Nanobody substitutions against a DUF1798 family protein

The target is a DUF1798 family protein from Bacillales.

Target sequence: MSEEILYLTEKLLEYNRLFLKYYQEGREKGITHDFEDVIKPFANEVSVINDQWKKVMNEWLSRSNHKYLHLKQIDTTSEHIEQLSIQAFFSKTSKSRFLNSQRTVEYFLLEVVKEIKQ

Starting nanobody, the initial reference: DVQLVESGGGLVQPGGSLRLSCAASGRIFRFFPLGWFRQAPGKEREFIGAIGPLGGSTYYALSEKGRFTISRDNSKNTLYLQMNSLRPEDTAVYYCAAARLGPVIPSNVDYWGQGTLVTVSS

The predicted pose of the binder on its target:
């Protein structure tokens, strides 16, 4: 349980940092990607991991008393991740909106890692 | 560490079928995107298709038109390639590949198998 949660949370952290990389590449260097060959497979990959993470997090919180982690935060973070996995490839997405969402995800996932390691 | 071992290659007649297996070590294999490549003599390694983590979607090269099917059995840590209606031009060494995350392209693959030879000949 906690080993799987830690792995998935750290994997989503890696994805979140990759979202930022893709966004910056598109905005700064004009790099684009094919939708069917790159964007869609990547978004689907993230979605599957994100759904599993949400499932194991809900189960973990139902078994444990965690004063700083709530189900609504998991749902909200999961929604941000799904949106970011697409938005990362569209440099016309508002920079402030993208960065705020990406930082919100980063902060929460780091808090989850901290709670797992207590 | 992940180790990948292909099996199931061999000699098959044109029109035949063959199923390749790729056995993997490690409990976290089910979370890796996986794929199949092949390399014919004198040619570059060619992407066949990929499958996402867990029960994720499959994606095939545009040149592959329904003759090949990729699947995975996460309980056995095994990736499969079912090849039907085989032709002499399918003769190649077939490789399984795993990426920790992101696209299954040669520059992003973290683990390669050693390959299994498929020969399609009369």
């Amino acid at each position: 349980m906690s080993e799987e949660i830690l792995y998935l949370t750290e994997k989503l952290l890696e994805y979140n940092r990759l979202f930022l990389k893709y966004y910056q590449e598109g905005r700064e260097k004009g790099i684009t990607h094919d939708f069917e060959d790159v964007i869609k497979p990547f978004a689907n990959e993230v979605s599957v991991i994100n759904d599993q993470w949400k499932k194991v997090m809900n189960e973990w919180l139902s078994r444990s008393n965690h004063k700083y982690l709530h189900l609504k935060q998991i749902d909200t973070t999961s929604e941000h991740i799904e949106q970011l996995s697409i938005q990362a490839f569209f440099s016309k997405t508002s920079k402030s909106r993208f960065l705020n969402s990406q930082r919100t995800v980063e902060y929460f996932l780091l808090e989850v890692v901290k709670e797992i390691k207590q | 560490d992940v180790q990948l071992v292909e099996s199931g290659g061999g000699l098959v007649q044109p029109g035949g079928s063959l199923r390749l297996s790729c056995a993997a070590s490690g409990r976290i294999f089910r979370f890796f995107p996986l794929g199949w490549f092949r390399q014919a003599p004198g040619k570059e390694r060619e992407f066949i298709g990929a499958i996402g983590p867990l029960g994720g979607s499959t994606y095939y090269a545009l040149s592959e038109k329904g003759r090949f099917t990729i699947s995975r059995d996460n309980s056995k840590n095994t990736l499969y390639l079912q090849m039907n209606s085989l032709r002499p031009e399918d003769t190649a060494v077939y490789y399984c590949a795993a990426a920790r995350l992101g696209p299954v392209i040669p520059s992003n693959v973290d683990y390669w198998g050693q390959g299994t030879l498929v020969t399609v000949s009369s």

Every structure and every effect on binding described here comes from computation, not from experiment.

Would the binder bind better or worse after F31I+L54V? Far worse, by prediction. In the reference, Phe31 in CDR1 lies against target Glu4, Tyr7, Leu8 and Ile49, while Leu54 in CDR2 meets target Val48 and Gln52. The mutant cannot be placed reliably. Its smaller, beta-branched side chains may fit these surfaces poorly, though neither can be singled out.

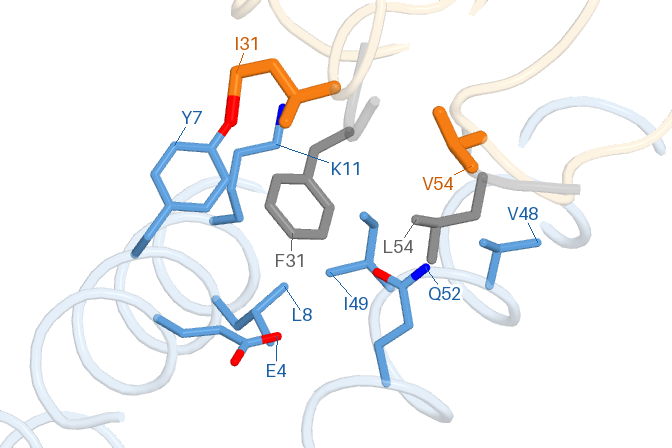
F31I+L54V near target Tyr7, Val48 and Ile49, with old side chains gray, new ones orange and target residues blue. Only one of the repeated predictions is pictured each time, with dashes for its possible hydrogen bonds; the text goes by what most predictions agree on, which may be fewer bonds.

Which direction does predicted binding move with F32M+L54I? Nowhere; it stays about flat, and the reference stands. Binder Phe32 only grazes target Tyr7 and Lys11, and methionine likewise just brushes Tyr7. Binder Ile54 keeps leucine's contacts with target Val48 and Gln52, suggesting that a hydrophobic side chain of equal size serves there.

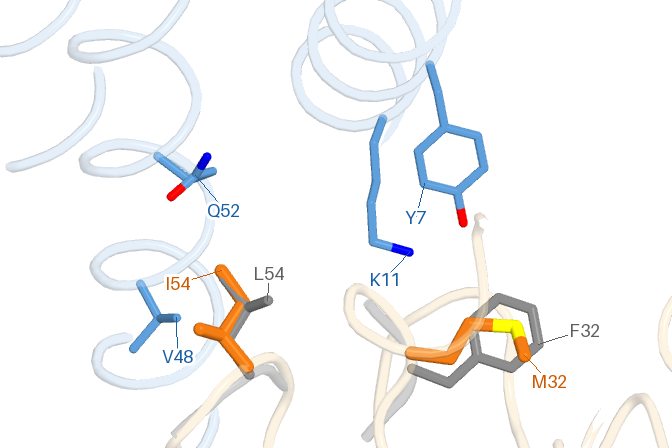
F32M+L54I with target Tyr7, Lys11, Val48 and Gln52.

Does P33W+P53G+L101F weaken the modelled interaction? Yes, severely, and no dependable binding position emerges. Both binder prolines normally rest on target Glu45, Pro53 also reaches target Ile49, and Leu101 in CDR3 covers target Glu14 and Tyr15. Removing two prolines may loosen the loops, while the new rings may crowd the interface.

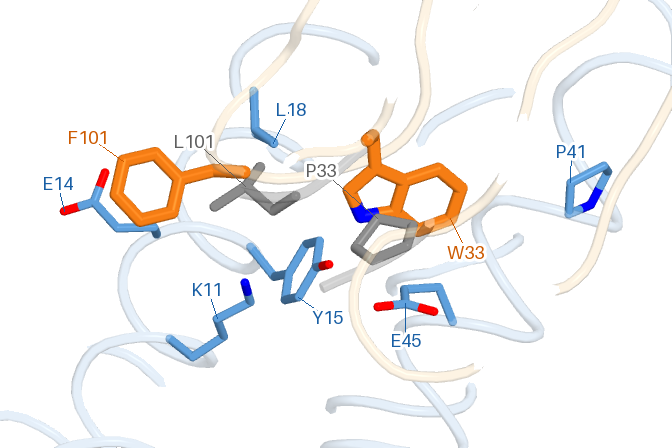
P33W+L101F with target Glu14, Tyr15, Pro41 and Glu45.

Would F31Y+G102A make the binder better? Probably not; it is predicted to be far worse, with no trustworthy complex to inspect. Tyrosine adds a hydroxyl to the ring beside target Glu4. In the reference, binder Gly102 hydrogen-bonds through its backbone to target Glu45, and even a methyl group might disturb that approach, although this pair does not isolate the effect.

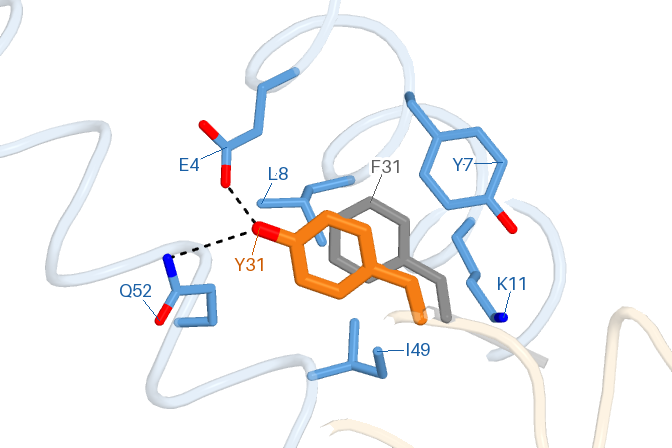
F31Y with target Glu4, Tyr7, Leu8 and Ile49.

Is F31Y+R100E+L101V expected to be affinity-enhancing or affinity-reducing? Expected to be reducing. Binder Tyr31 gains hydrogen bonds to target Glu4 and, through its backbone, target Lys11, and Val101 extends its packing to target Lys11 and Leu18. Binder Glu100 keeps the backbone bond to target Lys11 but replaces arginine's salt bridge to target Glu14 with a like charge. That repulsion plausibly outweighs the gains.

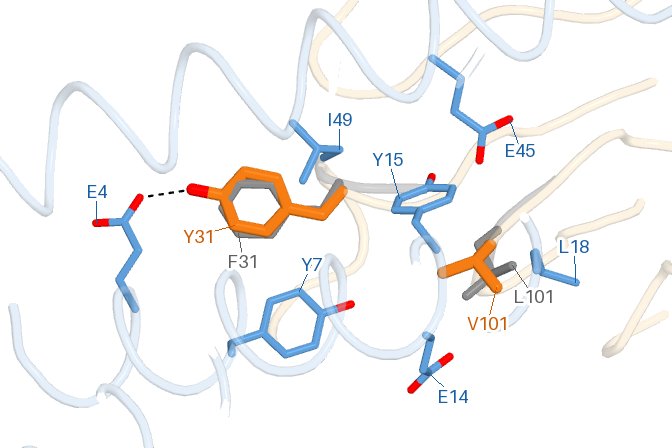
F31Y+L101V with target Glu4, Tyr7, Glu14, Tyr15 and Leu18.

Would the binder bind better or worse after F32Y+R100E+G102E? Much worse, the computation suggests, and its placement is uncertain. Binder position 32 is peripheral, but positions 100 and 102 face target Glu14 and Glu45 in the reference. Setting a glutamate opposite each probably turns attraction into repulsion.

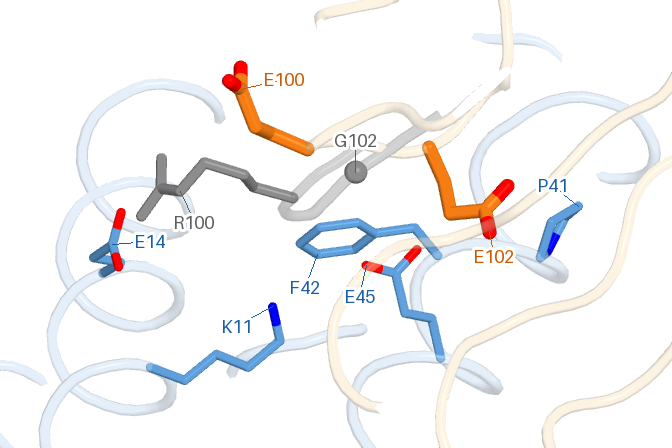
R100E+G102E laid onto the reference pose, with target Lys11, Glu14 and Glu45.

Which direction does predicted binding move with R30K+P53M+L101F? Sharply downward, leaving no reliable arrangement. Lysine retains the charge that binder Arg30 pairs with target Glu4, but has a different reach. Methionine removes a rigid proline from beside target Glu45 and Ile49, and phenylalanine may be too bulky against target Glu14 and Tyr15. Any of these could contribute.

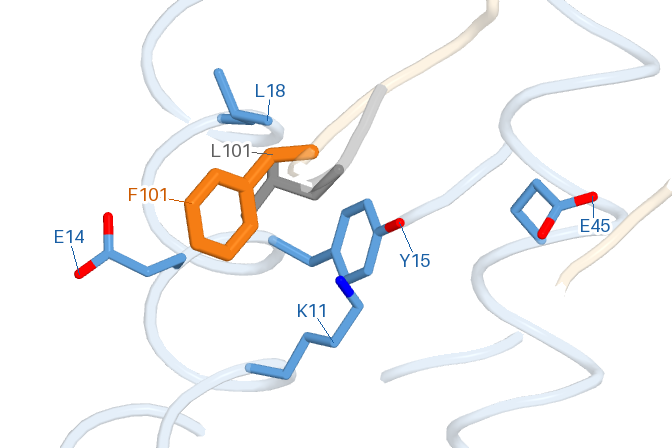
L101F with target Lys11, Glu14, Tyr15 and Leu18.

Does Y59H+R100S weaken the interaction? Yes, it is predicted to weaken it greatly. Binder Tyr59 normally leans on target Pro41 and hydrogen-bonds to target Asn44, which the shorter histidine may not manage. Serine cannot replace the salt bridge from binder Arg100 to target Glu14. The mutant's own contacts are too uncertain to read.

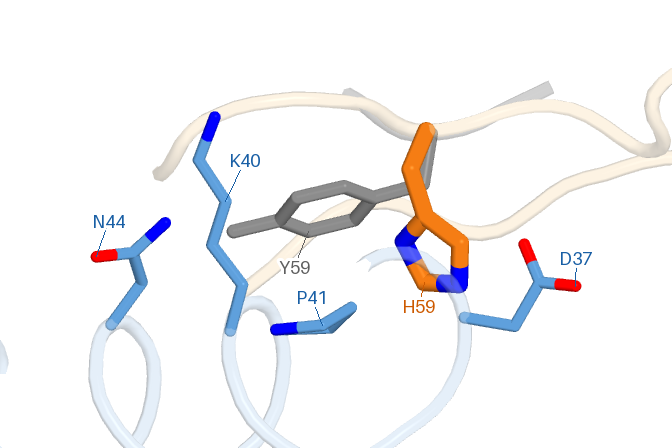
Y59H with target Asp37, Lys40, Pro41 and Asn44.

Would S57Y+A99T make the binder better? Probably, yes: predicted binding improves, and this mutant becomes the reference. Binder Ser57 only skims target Asn44, whereas tyrosine lies across target Pro41, Asn44 and Glu45 and hydrogen-bonds to the Pro41 backbone. In CDR3, Leu101 gains target Lys11 and Leu18, and Pro103 gains target Val38. Binder residue 99 makes no lasting contact in either form, but might influence the loop's shape.

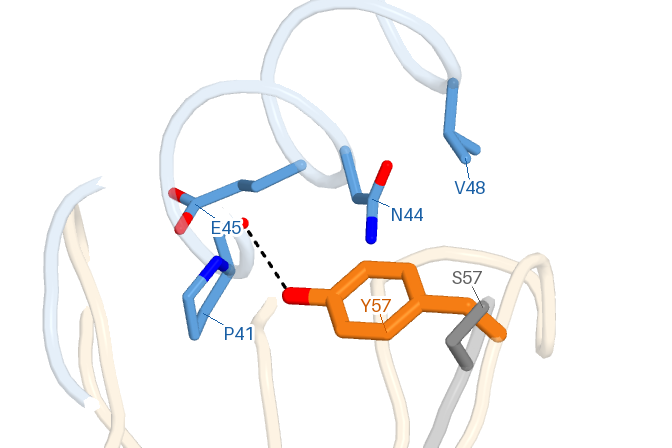
S57Y with target Pro41, Asn44, Glu45 and Val48.

Is F31Q+F32M+G56A expected to enhance or reduce affinity? Expected to reduce it greatly, with no convincing placement. Polar glutamine replaces the binder ring that covers target Tyr7, Leu8 and Ile49, a likely cost. Binder Phe32 and Gly56 hardly meet the target, although losing a glycine could also strain CDR2.

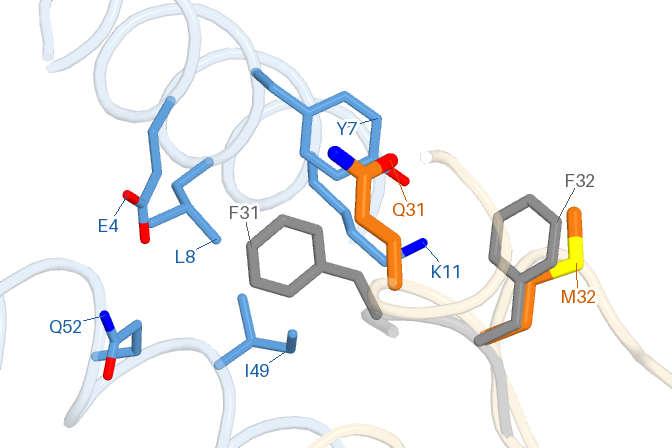
F31Q+F32M laid onto the reference pose, with target Tyr7, Leu8, Lys11 and Ile49.

Would the binder bind better or worse after F31Y+I105T? Neither; predicted binding is similar, so the reference stays. Binder Tyr31 preserves phenylalanine's packing, reaches target Gln52 and hydrogen-bonds to target Glu4. Threonine gives up binder Ile105's faint contact with target Asp37. Elsewhere, binder Tyr57 gains target Lys40 while binder Pro103 leaves target Pro41, so gains and losses may cancel.

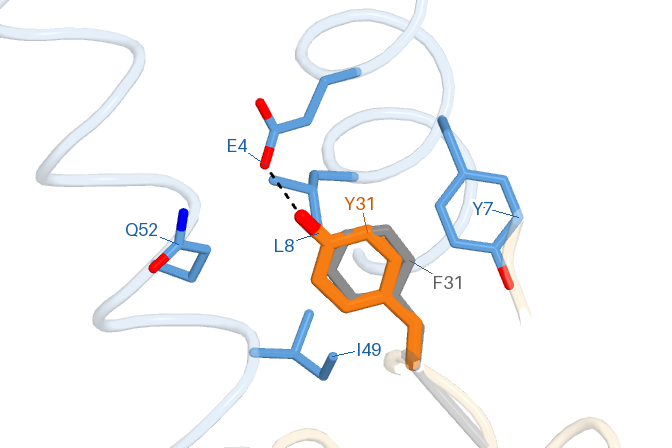
F31Y with target Glu4, Tyr7, Ile49 and Gln52.

Which direction does predicted binding move with I28Y+F31Y+L101V? Upward, and all three substitutions enter the reference. Binder Tyr28 covers target Glu4 as well as the Tyr7 that isoleucine meets. Binder Tyr31 reaches target Gln52 and hydrogen-bonds to target Glu4 and, through its backbone, Lys11. Binder Val101 keeps leucine's partners, though Pro103 loses target Pro41. Broader CDR1 contact is a plausible explanation, but the credit belongs to the combination.

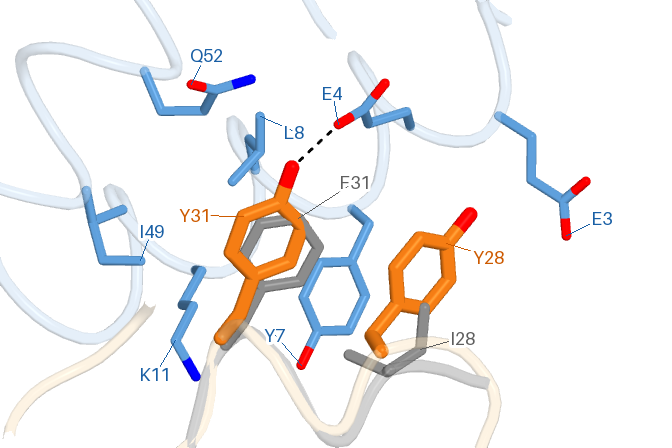
I28Y+F31Y with target Glu4, Tyr7, Lys11 and Gln52.

Does Y28F+P33F weaken the modelled interaction? Yes, drastically, and the binder finds no dependable position. Binder residue 28 keeps its ring but loses its hydroxyl near target Glu4 and Tyr7. Compact binder Pro33, against target Glu45, gives way to a large ring. As in the mutant containing P33W, crowding or a reshaped loop is possible.

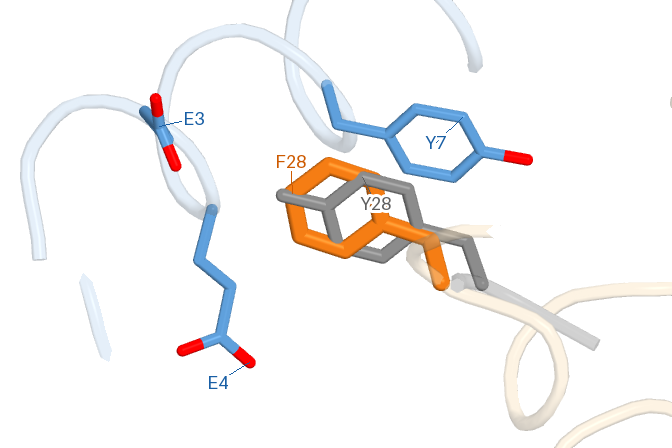
Y28F with target Glu3, Glu4 and Tyr7.

Would Y28L+Y31S+L54G make the binder better? Probably not; it looks far worse in the prediction, which yields no credible complex. The binder loses both CDR1 rings lying on target Glu4 and Tyr7, along with the leucine against target Val48 and Gln52. Too little surface probably remains to pack against these helices.

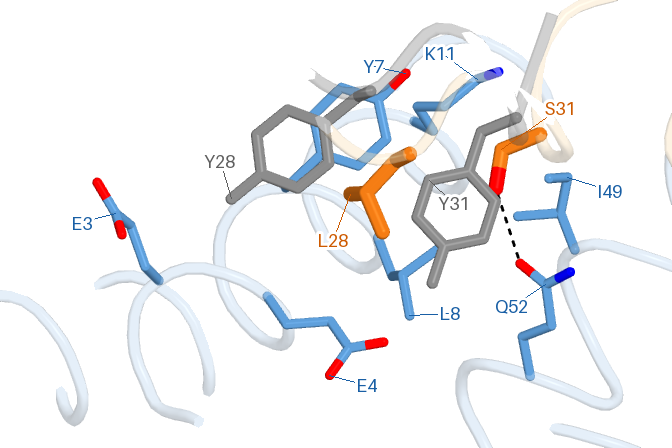
Y28L+Y31S with target Glu4, Tyr7, Leu8 and Ile49.

Is Y28L+Y59M expected to be affinity-enhancing or affinity-reducing? Expected to be strongly reducing. Binder Leu28 holds target Tyr7 but no longer covers target Glu4. Where binder Tyr59 rests on target Pro41, methionine only brushes it and target Asp37. Thinner packing at both ends of the interface may explain the drop.

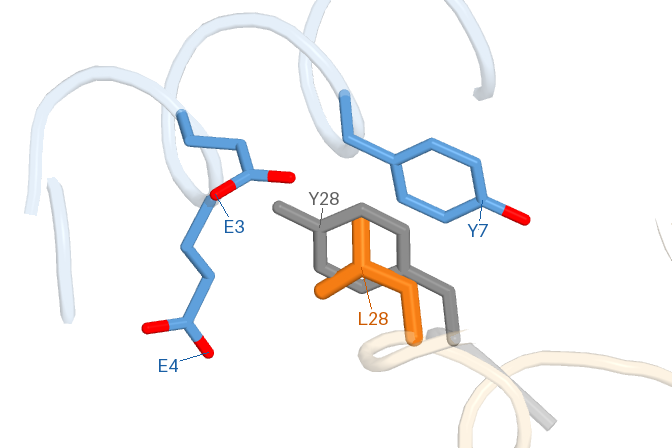
Y28L with target Glu3, Glu4 and Tyr7.

Would the binder bind better or worse after Y28R+F32W? Neither; it is predicted to be similar, and neither substitution is kept. Binder Arg28 still lies along target Glu4 and Tyr7 and adds a salt bridge to target Glu3, while binder Trp32 turns a glancing contact with target Tyr7 into a hydrogen bond. The contacts do not explain why these additions bring no gain.

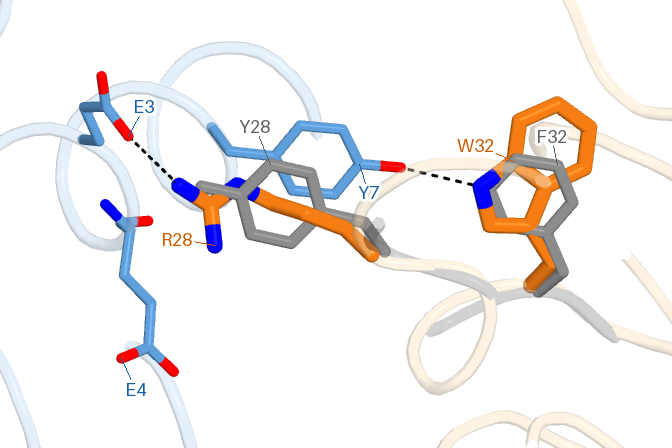
Y28R+F32W with target Glu3, Glu4 and Tyr7.

Which direction does predicted binding move with F32L+Y57S? Upward, making this mutant the reference. Binder Leu32 is as marginal as phenylalanine, just skimming target Tyr7 and Lys11. Restoring binder Ser57 gives up packing against target Lys40, Pro41 and Asn44. These contacts do not account for the improvement, but Tyr57 is evidently dispensable in this setting.

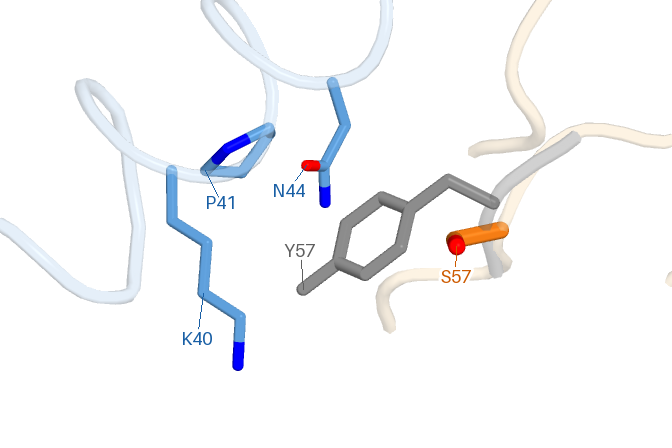
Y57S with target Lys40, Pro41 and Asn44.

Does Y28G+V101L weaken the modelled interaction? Yes, it does. Glycine loses binder Tyr28's hydrogen bond to the target Glu4 backbone and nearly all its packing. Binder Arg30 also loses its salt bridge to target Glu4, and Tyr31 its hydrogen bonds to target Lys11 and Gln52, suggesting that CDR1 shifts. Binder Leu101 lacks valine's contact with target Lys11, and new packing of binder Pro103 against target Val38 and Phe42 does not compensate.

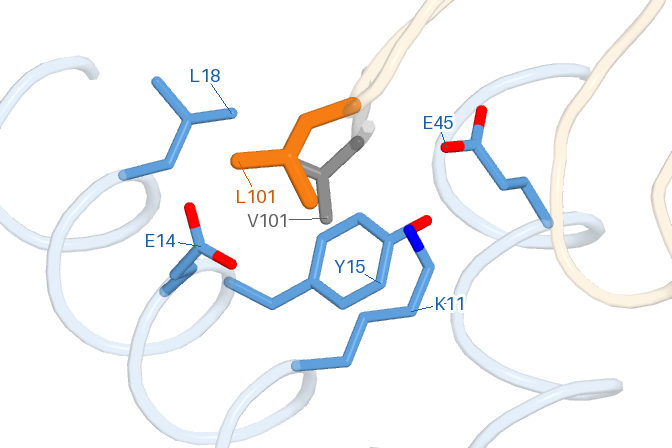
V101L with target Lys11, Glu14, Tyr15 and Leu18.

Would R27K+Y59F make the binder better? Probably not; predicted binding looks unchanged, and the reference remains. Binder Lys27 preserves the salt bridge to target Glu3. Binder Phe59 stays against target Pro41 without the hydrogen bond to target Asn44, suggesting that the ring matters more than its hydroxyl.

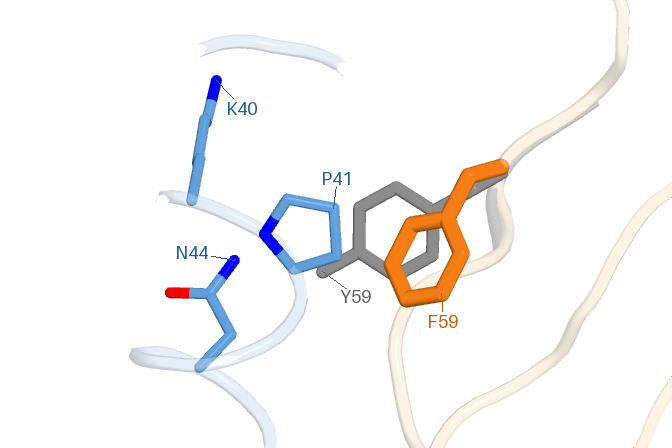
Y59F with target Lys40, Pro41 and Asn44.

Which design is best overall? The one carrying I28Y+F31Y+F32L+A99T+L101V, which has a confidently modelled interface and is predicted to bind far better than the starting nanobody.

Final sequence: DVQLVESGGGLVQPGGSLRLSCAASGRYFRYLPLGWFRQAPGKEREFIGAIGPLGGSTYYALSEKGRFTISRDNSKNTLYLQMNSLRPEDTAVYYCAATRVGPVIPSNVDYWGQGTLVTVSS

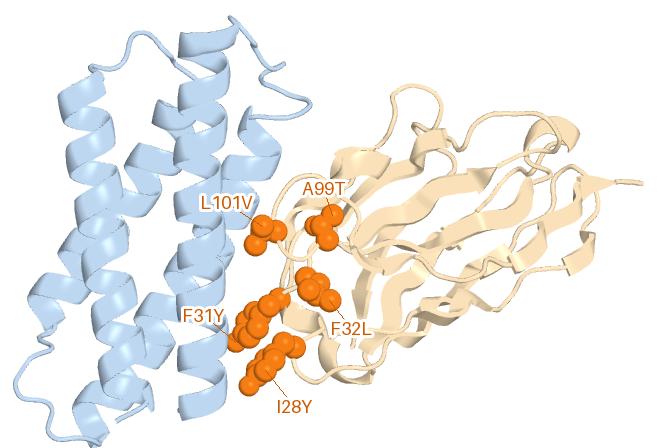
The whole final complex, with the target pale blue, the binder pale orange and side chains that differ from the start as orange spheres.

What does this target want from a binder? In CDR1, the predictions favor tyrosines at 28 and 31 that pack against target Glu4 and Tyr7 and hydrogen-bond to Glu4, with Tyr31 also spanning target Leu8, Ile49 and Gln52. Arg28 is tolerated alongside Trp32, and position 32 accepts several side chains, with leucine in the best design. Positive residues at binder 27, 30 and 100 complement target Glu3, Glu4 and Glu14, respectively.

Around target Glu45, the favored binder keeps compact Pro33, Pro53 and Gly102. It has valine or leucine at 101 against target Tyr15 and Leu18, leucine or isoleucine at 54 against target Val48, and tyrosine or phenylalanine at 59 against target Pro41.

The predictions disfavor mutants with acidic residues facing the target's glutamates, large rings at binder 33 or 101, any side chain at 102, glycine or leucine at 28, or loss of the six-membered ring at 31 or 59. Since every mutant combines substitutions, these preferences for individual positions remain inferences.